# Antibody Fv variants against a Cytophagales fibronectin type-III domain-containing protein

The target is a fibronectin type-III domain-containing protein from Cytophagales.

Target sequence: MLTLAPTATLELHLVPAGRRLDFTISPAQFAYVYRRGRGQHWECVARNACSPYLDRMPISPDATYEYVVQYRDASGLVTSKTPIVRVAPAMLPAIPSWVSLR

Starting Fv: VH: EVQLVQSGAEVKKPGESLKISCKGSGYTITDLVIGWVRQMPGKGLEWMGMINLDNSGKRYSPSFQGQVTISADKSITTAYLQWSSLKASDTAMYYCARHIDIDMVDVLDPWGQGTLVTVSS VL: DIVMTQTPLSSPVTLGQPASISCRSSQSLLLDDGEYDLSWLQQRPGQPPRLLIYKASIRFSGVPDRFSGSGAGTDFTLKISRVEAEDVGVYYCMQTLKAPPTFGGGTKVEIK

Backbone model:
């Protein structure tokens, strides 16, 4: 039986400097990082990104942004891509802050 | 303000070599990918291949692999399409076009004005 | 390779009347974001092609709003709501979902 290649993953972390994206990349690949806001078109924000990639663009706390990484070869042909990941708005604590101070 | 300007029309005989050019002007970006498209007389469009001018990475359509050579000179923002030995069936209009990424899809815009290549005995 | 099939081959139309051009792909052109990798190009007589529509329905910059695209899956349509004399030419659909990029055979729009 042939096995399917593993699907590429994209991890999104909110850090003080912005959004950090963690993804795998092979030596023969170029990572193109795409971002879009609600109702907007995709923008390529990096064409040869290293992982982790830090998106420093300021965003409002209410904003919803999506990210995806396309992997391309040297010619620019898309060879694979990650799932789309979303920046969730800062979630109000579901638990009271006094619980986290224990 | 971004344009692709191709070399002039060519009249050739079978067996001769040929190299045609596509020069970008008005470009300020580093990721310039130029594709070549053939249009045979009275026919539609056929994608031949492409080259990334920054790194010379290239890809051919399977139909054109081994039939032509695509190359580039980054220092003058120019892509080339060449034949080592032309055939009468190579008579066609040849366009270059830029592969651009818009809204995460690949499209062709702008296009060069075309280079008419006529190969006849 | 993804085969793109256009109909009709020729579309004679009276000035000011609508024109409709169909494109069918041999495979779904669905992208991960729910849109479609389908573009429309216009080639006026003696000119290179130019981009009209991308993602099946989005007009490229500078394209008049009388041009509209629609469709899903494998079936797509370009419409010109009111044909003008400058709209004479050949229209091509194109996909770049899978290499190699491929074009439809073209539909000639002409004034009758």
């Amino acid at each position: 039986m042939l096995t399917l290649a593993p699907t590429a993953t994209l991890e999104l972390h909110l850090v003080p400097a912005g959004r950090r994206l963690d993804f795998t990349i092979s030596p023969a690949q170029f990572a193109y990082v795409y971002r879009r806001g609600r109702g907007q078109h995709w923008e390529c924000v990096a064409r040869n990104a290293c992982s982790p990639y830090l998106d420093r663009m300021p965003i409002s706390p209410d904003a919803t942004y999506e990210y995806v990484v396309q992997y391309r070869d040297a010619s620019g042909l898309v060879t694979s891509k990650t799932p789309i990941v979303r920046v969730a708005p800062a979630m109000l604590p579901a638990i009271p802050s006094w619980v986290s101070l224990r | 303000e971004v344009q692709l300007v191709q070399s002039g029309a060519e009249v050739k005989k079978p067996g001769e070599s040929l190299k045609i050019s596509c020069k970008g002007s008005g470009y300020t970006i580093t990721d310039l990918v130029i594709g070549w498209v053939r249009q045979m007389p009275g026919k539609g469009l056929e994608w031949m291949g492409m080259i990334n001018l920054d790194n010379s990475g290239k890809r051919y359509s399977p139909s054109f692999q081994g039939q032509v050579t695509i190359s580039a000179d980054k220092s003058i923002t120019t892509a080339y399409l060449q034949w080592s030995s032309l055939k009468a069936s190579d008579t066609a209009m040849y366009y270059c076009a830029r592969h651009i990424d818009i809204d995460m899809v690949d499209v062709l815009d702008p296009w060069g004005q075309g280079t008419l290549v006529t190969v006849s005995s | 390779d993804i085969v793109m099939t256009q109909t009709p081959l020729s579309s004679p139309v009276t000035l000011g009347q609508p024109a409709s051009i169909s494109c069918r792909s041999s495979q779904s052109l669905l992208l991960d974001d729910g849109e479609y990798d389908l573009s429309w190009l216009q080639q006026r007589p003696g000119q290179p092609p130019r981009l009209l529509i991308y993602k099946a329905s989005i007009r490229f910059s500078g394209v008049p709003d009388r041009f509209s695209g629609s469709g899903a899956g494998t079936d797509f349509t370009l419409k010109i709501s009111r044909v003008e004399a400058e709209d004479v030419g050949v229209y091509y659909c194109m996909q770049t979902l899978k290499a190699p990029p491929t074009f439809g055979g073209g539909t000639k729009v002409e004034i009758k």

All structures and effects on binding described here are computed predictions, and none has been measured.

## Heavy-chain loops and CDR-L2 around H41 and S75

The first candidate carries H:D103E in CDR-H3 (numbering is sequential along each chain; H: and L: mark the heavy and light chains, and target residues have no prefix). H:D103 rests against H41 and hydrogen-bonds to it and to the backbone of W42. The predicted effect is negative, and the starting Fv remains the best design so far. The variant cannot be placed reliably on the target. Since glutamate keeps the charge, its extra length probably spoils the hydrogen-bond geometry.

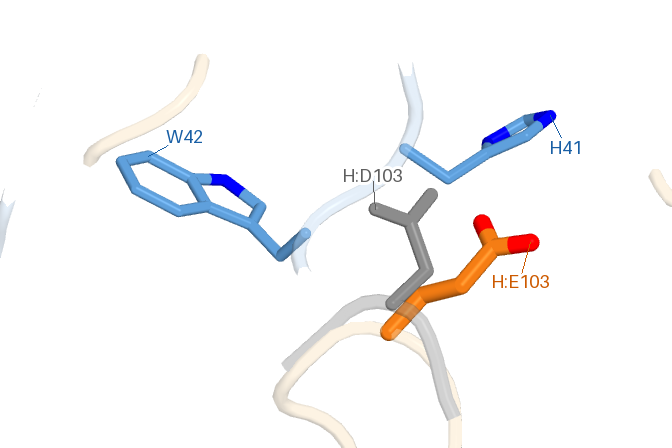
H:D103E beside H41 and W42, with the old side chain in gray, the new one in orange and target residues in blue. Throughout, dashed lines are the polar contacts of just the one model drawn; the description keeps to bonds found in a majority of the models.

H:G57S adds a small polar side chain in CDR-H2, where glycine only grazes A74 and S75. The edit is neutral in the prediction and is not kept. Serine lies against both residues and hydrogen-bonds to the S75 backbone, a gain perhaps offset by the cost of removing water from its hydroxyl.

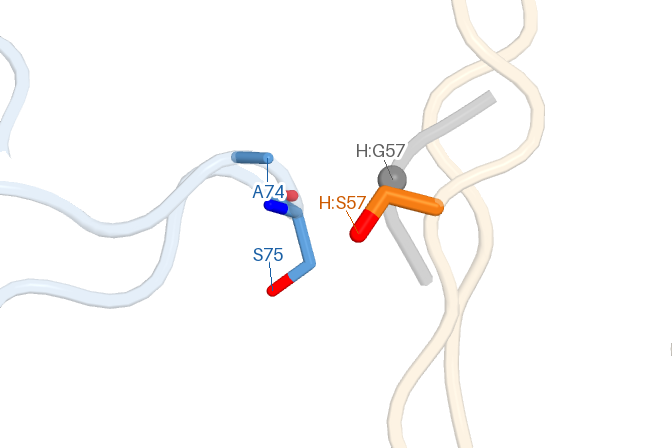
H:G57S with target residues A74 and S75.

In CDR-L2, L:I58P replaces an isoleucine that makes marginal contact with H41. Predicted binding is essentially unchanged, so isoleucine stays. Proline has no persistent target contact, which suggests that the original one contributes little.

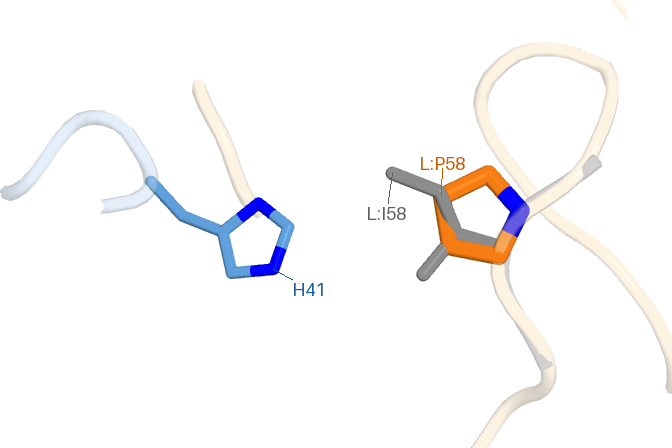
L:I58P near target residue H41.

H:R59L exchanges a CDR-H2 arginine that forms a salt bridge with D73 and leans on L77. Relative to the starting Fv, the predicted effect is negative, and the candidate is set aside. No dependable binding mode emerges. Losing the salt bridge may matter in this background, but there are no reliable new contacts to confirm it.

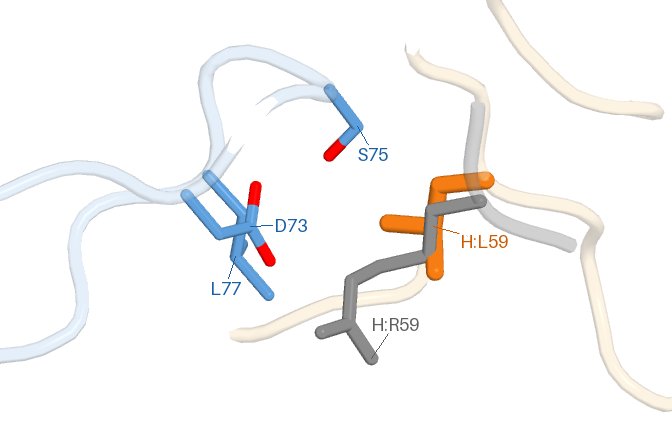
H:R59L with target residues D73, S75 and L77.

H:N52, also in CDR-H2, hydrogen-bonds to the A74 backbone and sits against S75. The edit H:N52D has a negative predicted effect and is dropped. The modeled placement becomes uncertain. Aspartate is similar in shape but lacks the amide NH2, so it probably cannot supply the donor that a backbone carbonyl needs.

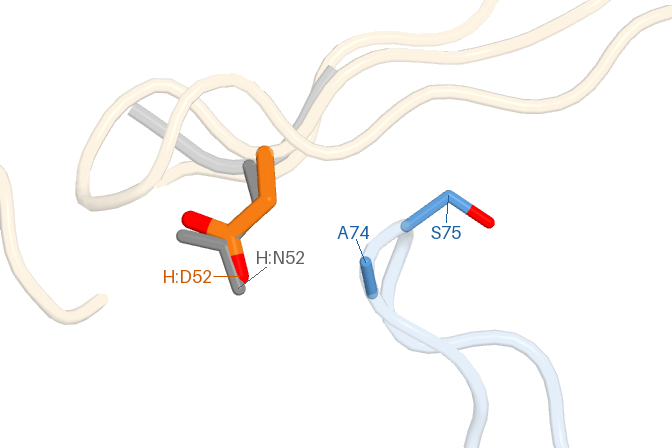
H:N52D beside target residues A74 and S75.

## CDR-H3 and the light-chain residues around W42

H:I102L changes the branching of a CDR-H3 side chain that has no lasting contact with the target. The predicted effect is neutral, and the edit is not retained. Leucine does not engage the target either, consistent with a conservative exchange outside the contact surface.

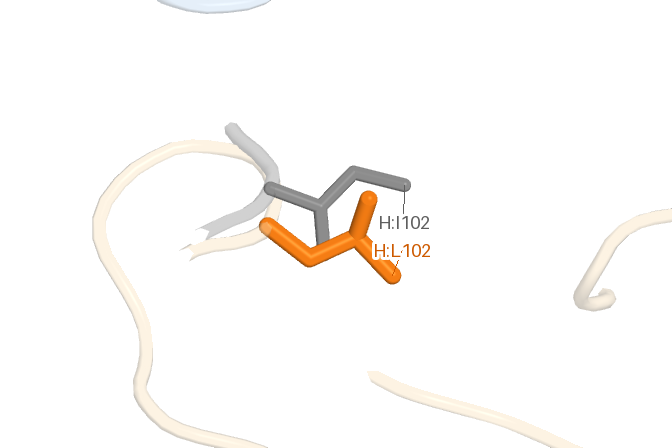
H:I102L, with no target residue close enough to be drawn.

L:K55E reverses the charge of a CDR-L2 residue that just brushes W42. Here the prediction is negative, so lysine stays. The variant has no well-defined position on the target, and the faint original contact does not explain why. One possibility is that another carboxylate is unwelcome near W42, which L:D33 and H:D103 already approach.

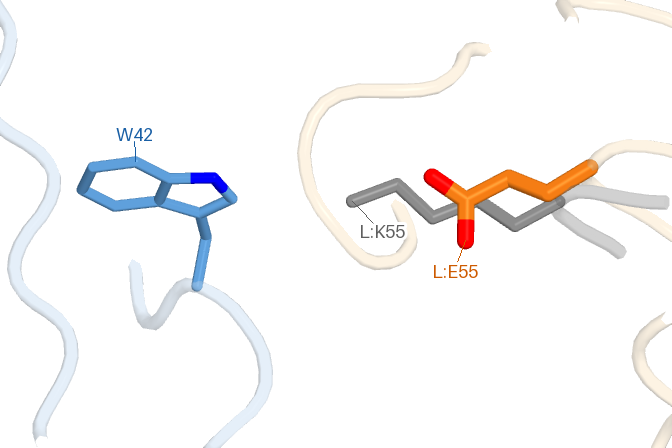
L:K55E near target residue W42.

In CDR-L1, L:D33I puts a branched hydrocarbon in place of an aspartate that hydrogen-bonds to W42. Its predicted effect is negative, and it is discarded. The complex is too uncertain for new contacts to be assigned. Isoleucine cannot accept a hydrogen bond from the indole NH, which likely accounts for the loss.

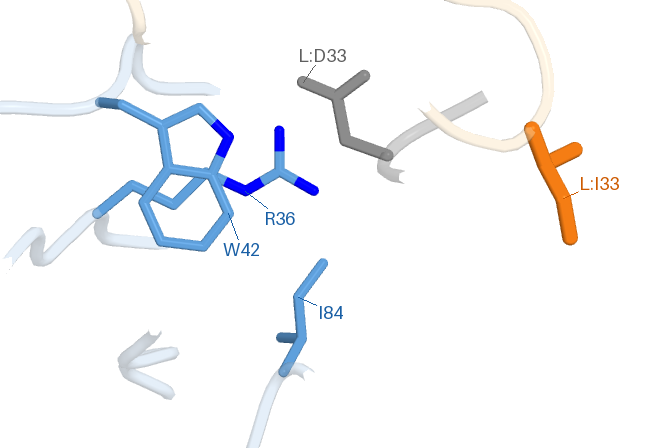
L:D33I laid onto the earlier design's pose, with target residues R36, W42 and I84.

## The margins of CDR-H2 and CDR-L2

H:G57L revisits the glycine that lightly touches A74 and S75. A negative effect is predicted, and glycine is retained. No reliable arrangement of the complex is found. Because serine is tolerated here, the likely problem is leucine's nonpolar bulk beside the target loop rather than a strict need for glycine.

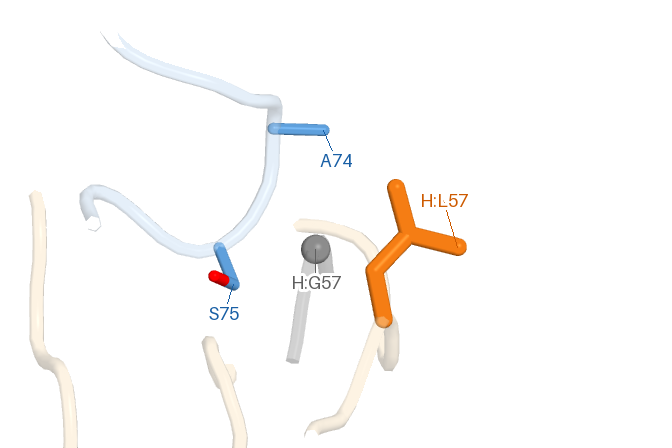
H:G57L with target residues A74 and S75.

L:I58N substitutes a polar amide for the isoleucine at the fringe of H41. The predicted effect is positive, and this candidate becomes the best design so far. Asparagine also only grazes H41, so the contacts do not explain the gain. A polar residue may suit this margin better than the nonpolar isoleucine or proline.

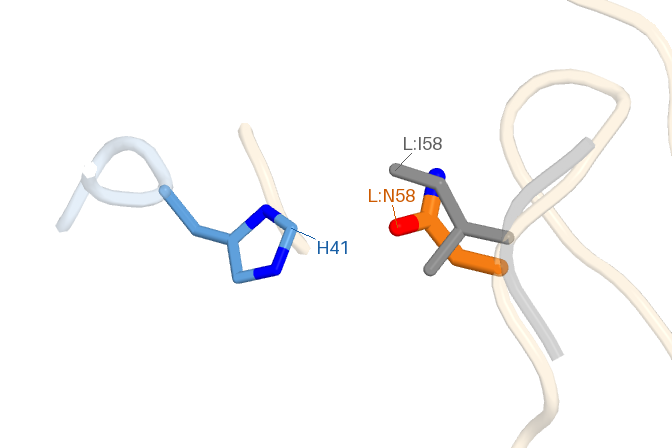
L:I58N near target residue H41.

## Aspartates of CDR-H3 and CDR-H1

With L:I58N in place, H:D103Q replaces the aspartate that lies against H41 and hydrogen-bonds to it and to the W42 backbone. The predicted effect is strongly negative, and aspartate stays. The Fv cannot be positioned with confidence. Glutamine and glutamate are both longer than aspartate and both fare worse, which points to a need for short reach; removing the charge may add to the penalty.

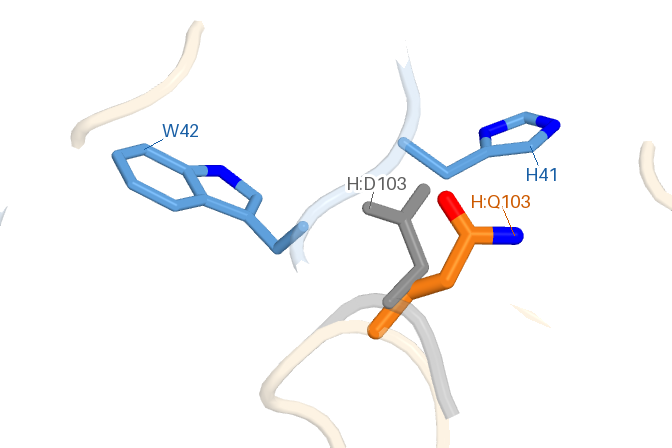
H:D103Q beside target residues H41 and W42.

H:D101L alters an aspartate that packs against Y34, hydrogen-bonds to it and forms a salt bridge with R72. This candidate is rejected, with a large negative predicted effect. Its binding mode is unresolved. Leucine can make neither polar interaction and would probably leave the tyrosine hydroxyl and the arginine charge poorly satisfied.

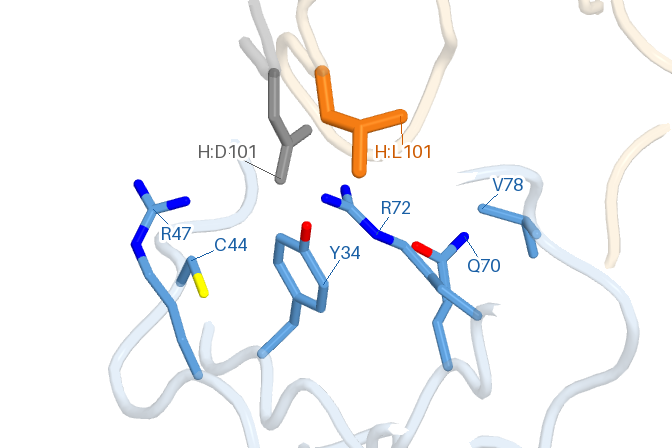
H:D101L among target residues Y34, C44, R47, Q70, R72 and V78.

In the best design so far, H:D31 of CDR-H1 hydrogen-bonds to Y32 and forms a salt bridge with R47. For H:D31M, the predicted effect is neutral, and the edit is not carried forward. Methionine gives up these polar interactions but lies along R47. That packing may compensate, or the aspartate's bonds may be worth little in competition with water.

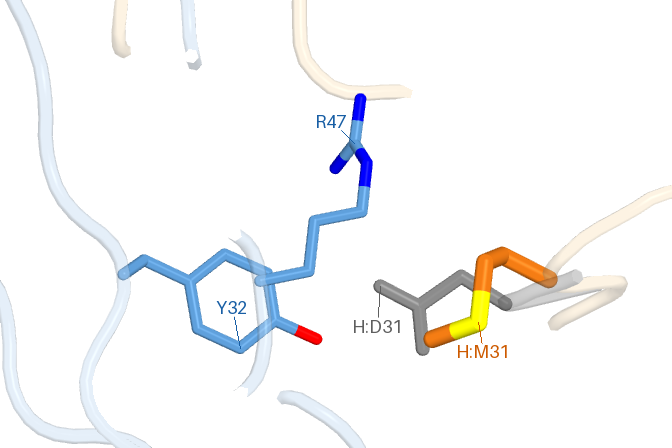
H:D31M with target residues Y32 and R47.

## The heavy chain along R72 to L77

H:R59L is now made in the design carrying L:I58N, where the arginine again pairs with D73 and contacts L77. In this background the predicted effect is positive, and the edit joins the best design so far. Leucine keeps the L77 contact without the salt bridge. Elsewhere, L:D33 gains a salt bridge with R36, while L:A99 loses its contact with L77.

These changes suggest that the Fv settles somewhat differently on the target. The same edit is unfavorable without L:I58N, so its value appears to depend on context, although the contacts do not show how the two positions are linked.

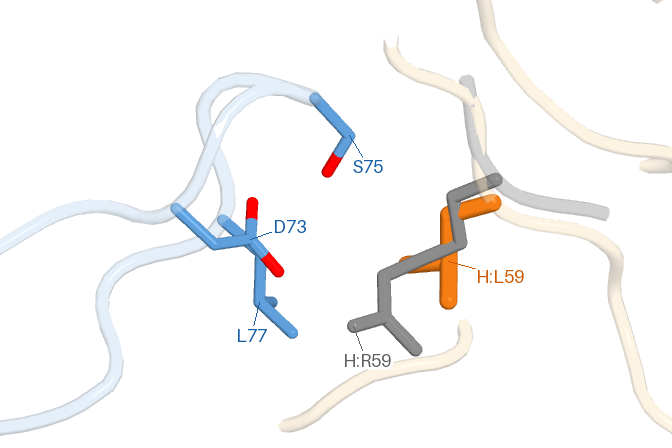
H:R59L with target residues D73, S75 and L77.

H:H99R introduces a long, positively charged side chain in CDR-H3, where histidine makes no consistent target contact. The predicted effect is strongly positive, and the edit is kept. Arginine hydrogen-bonds to the G76 backbone, although it also brings a like charge close to R72. At the same time, H:D106 gains a salt bridge with R72. The new bonds plausibly outweigh the repulsion, which the carboxylates of H:D101 and H:D106 may soften.

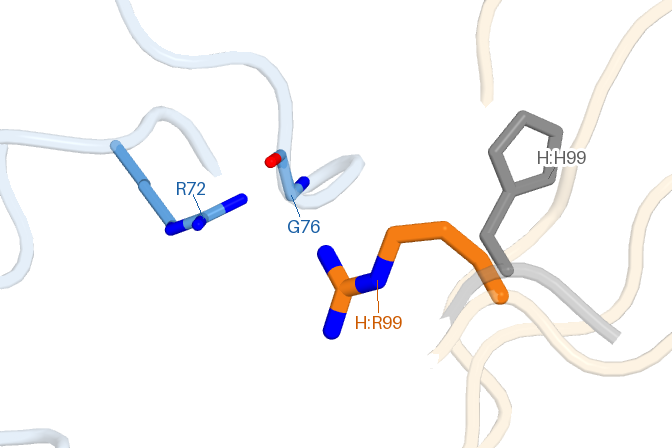
H:H99R with target residues R72 and G76.

## The interface as a whole

The best design overall combines L:I58N, H:R59L and H:H99R, and its predicted binding is far better than that of the starting Fv.

Final Fv: VH: EVQLVQSGAEVKKPGESLKISCKGSGYTITDLVIGWVRQMPGKGLEWMGMINLDNSGKLYSPSFQGQVTISADKSITTAYLQWSSLKASDTAMYYCARRIDIDMVDVLDPWGQGTLVTVSS VL: DIVMTQTPLSSPVTLGQPASISCRSSQSLLLDDGEYDLSWLQQRPGQPPRLLIYKASNRFSGVPDRFSGSGAGTDFTLKISRVEAEDVGVYYCMQTLKAPPTFGGGTKVEIK

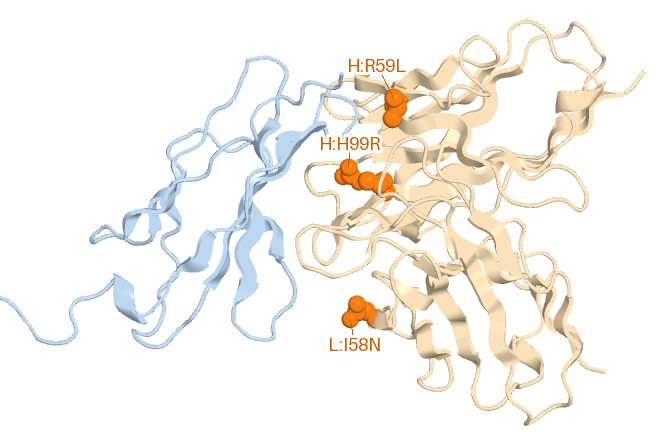
The whole final complex, with the target in pale blue, the binder in pale orange and side chains that differ from the start as orange spheres.

The predictions favor a binder that meets this target's aromatic and basic residues with well-placed aspartates: H:D101 at Y34 and R72, H:D103 at H41 and the W42 backbone, and L:D33 at W42. They also favor hydrogen-bond donors facing the loop from A74 to L77, notably asparagine at H:52 and arginine at H:99, the latter accompanied by H:D106 pairing with R72. Asparagine is preferred at L:58, and leucine at H:59 helps only in the background that contains it.

The modeled interface also includes H:M104 against Y34, W42, V68 and Q70, H:M50 against S75 and L77, H:N55 at the A74 backbone, and L:D32 paired with K81, though no edit tests these positions. Serine at H:57, methionine at H:31, leucine at H:102 and proline at L:58 are tolerated without predicted benefit.

The predictions argue against lengthening H:D103, replacing H:D101 or L:D33 with hydrophobic residues, placing acidic side chains at H:52 or L:55, and adding a bulky side chain at H:57.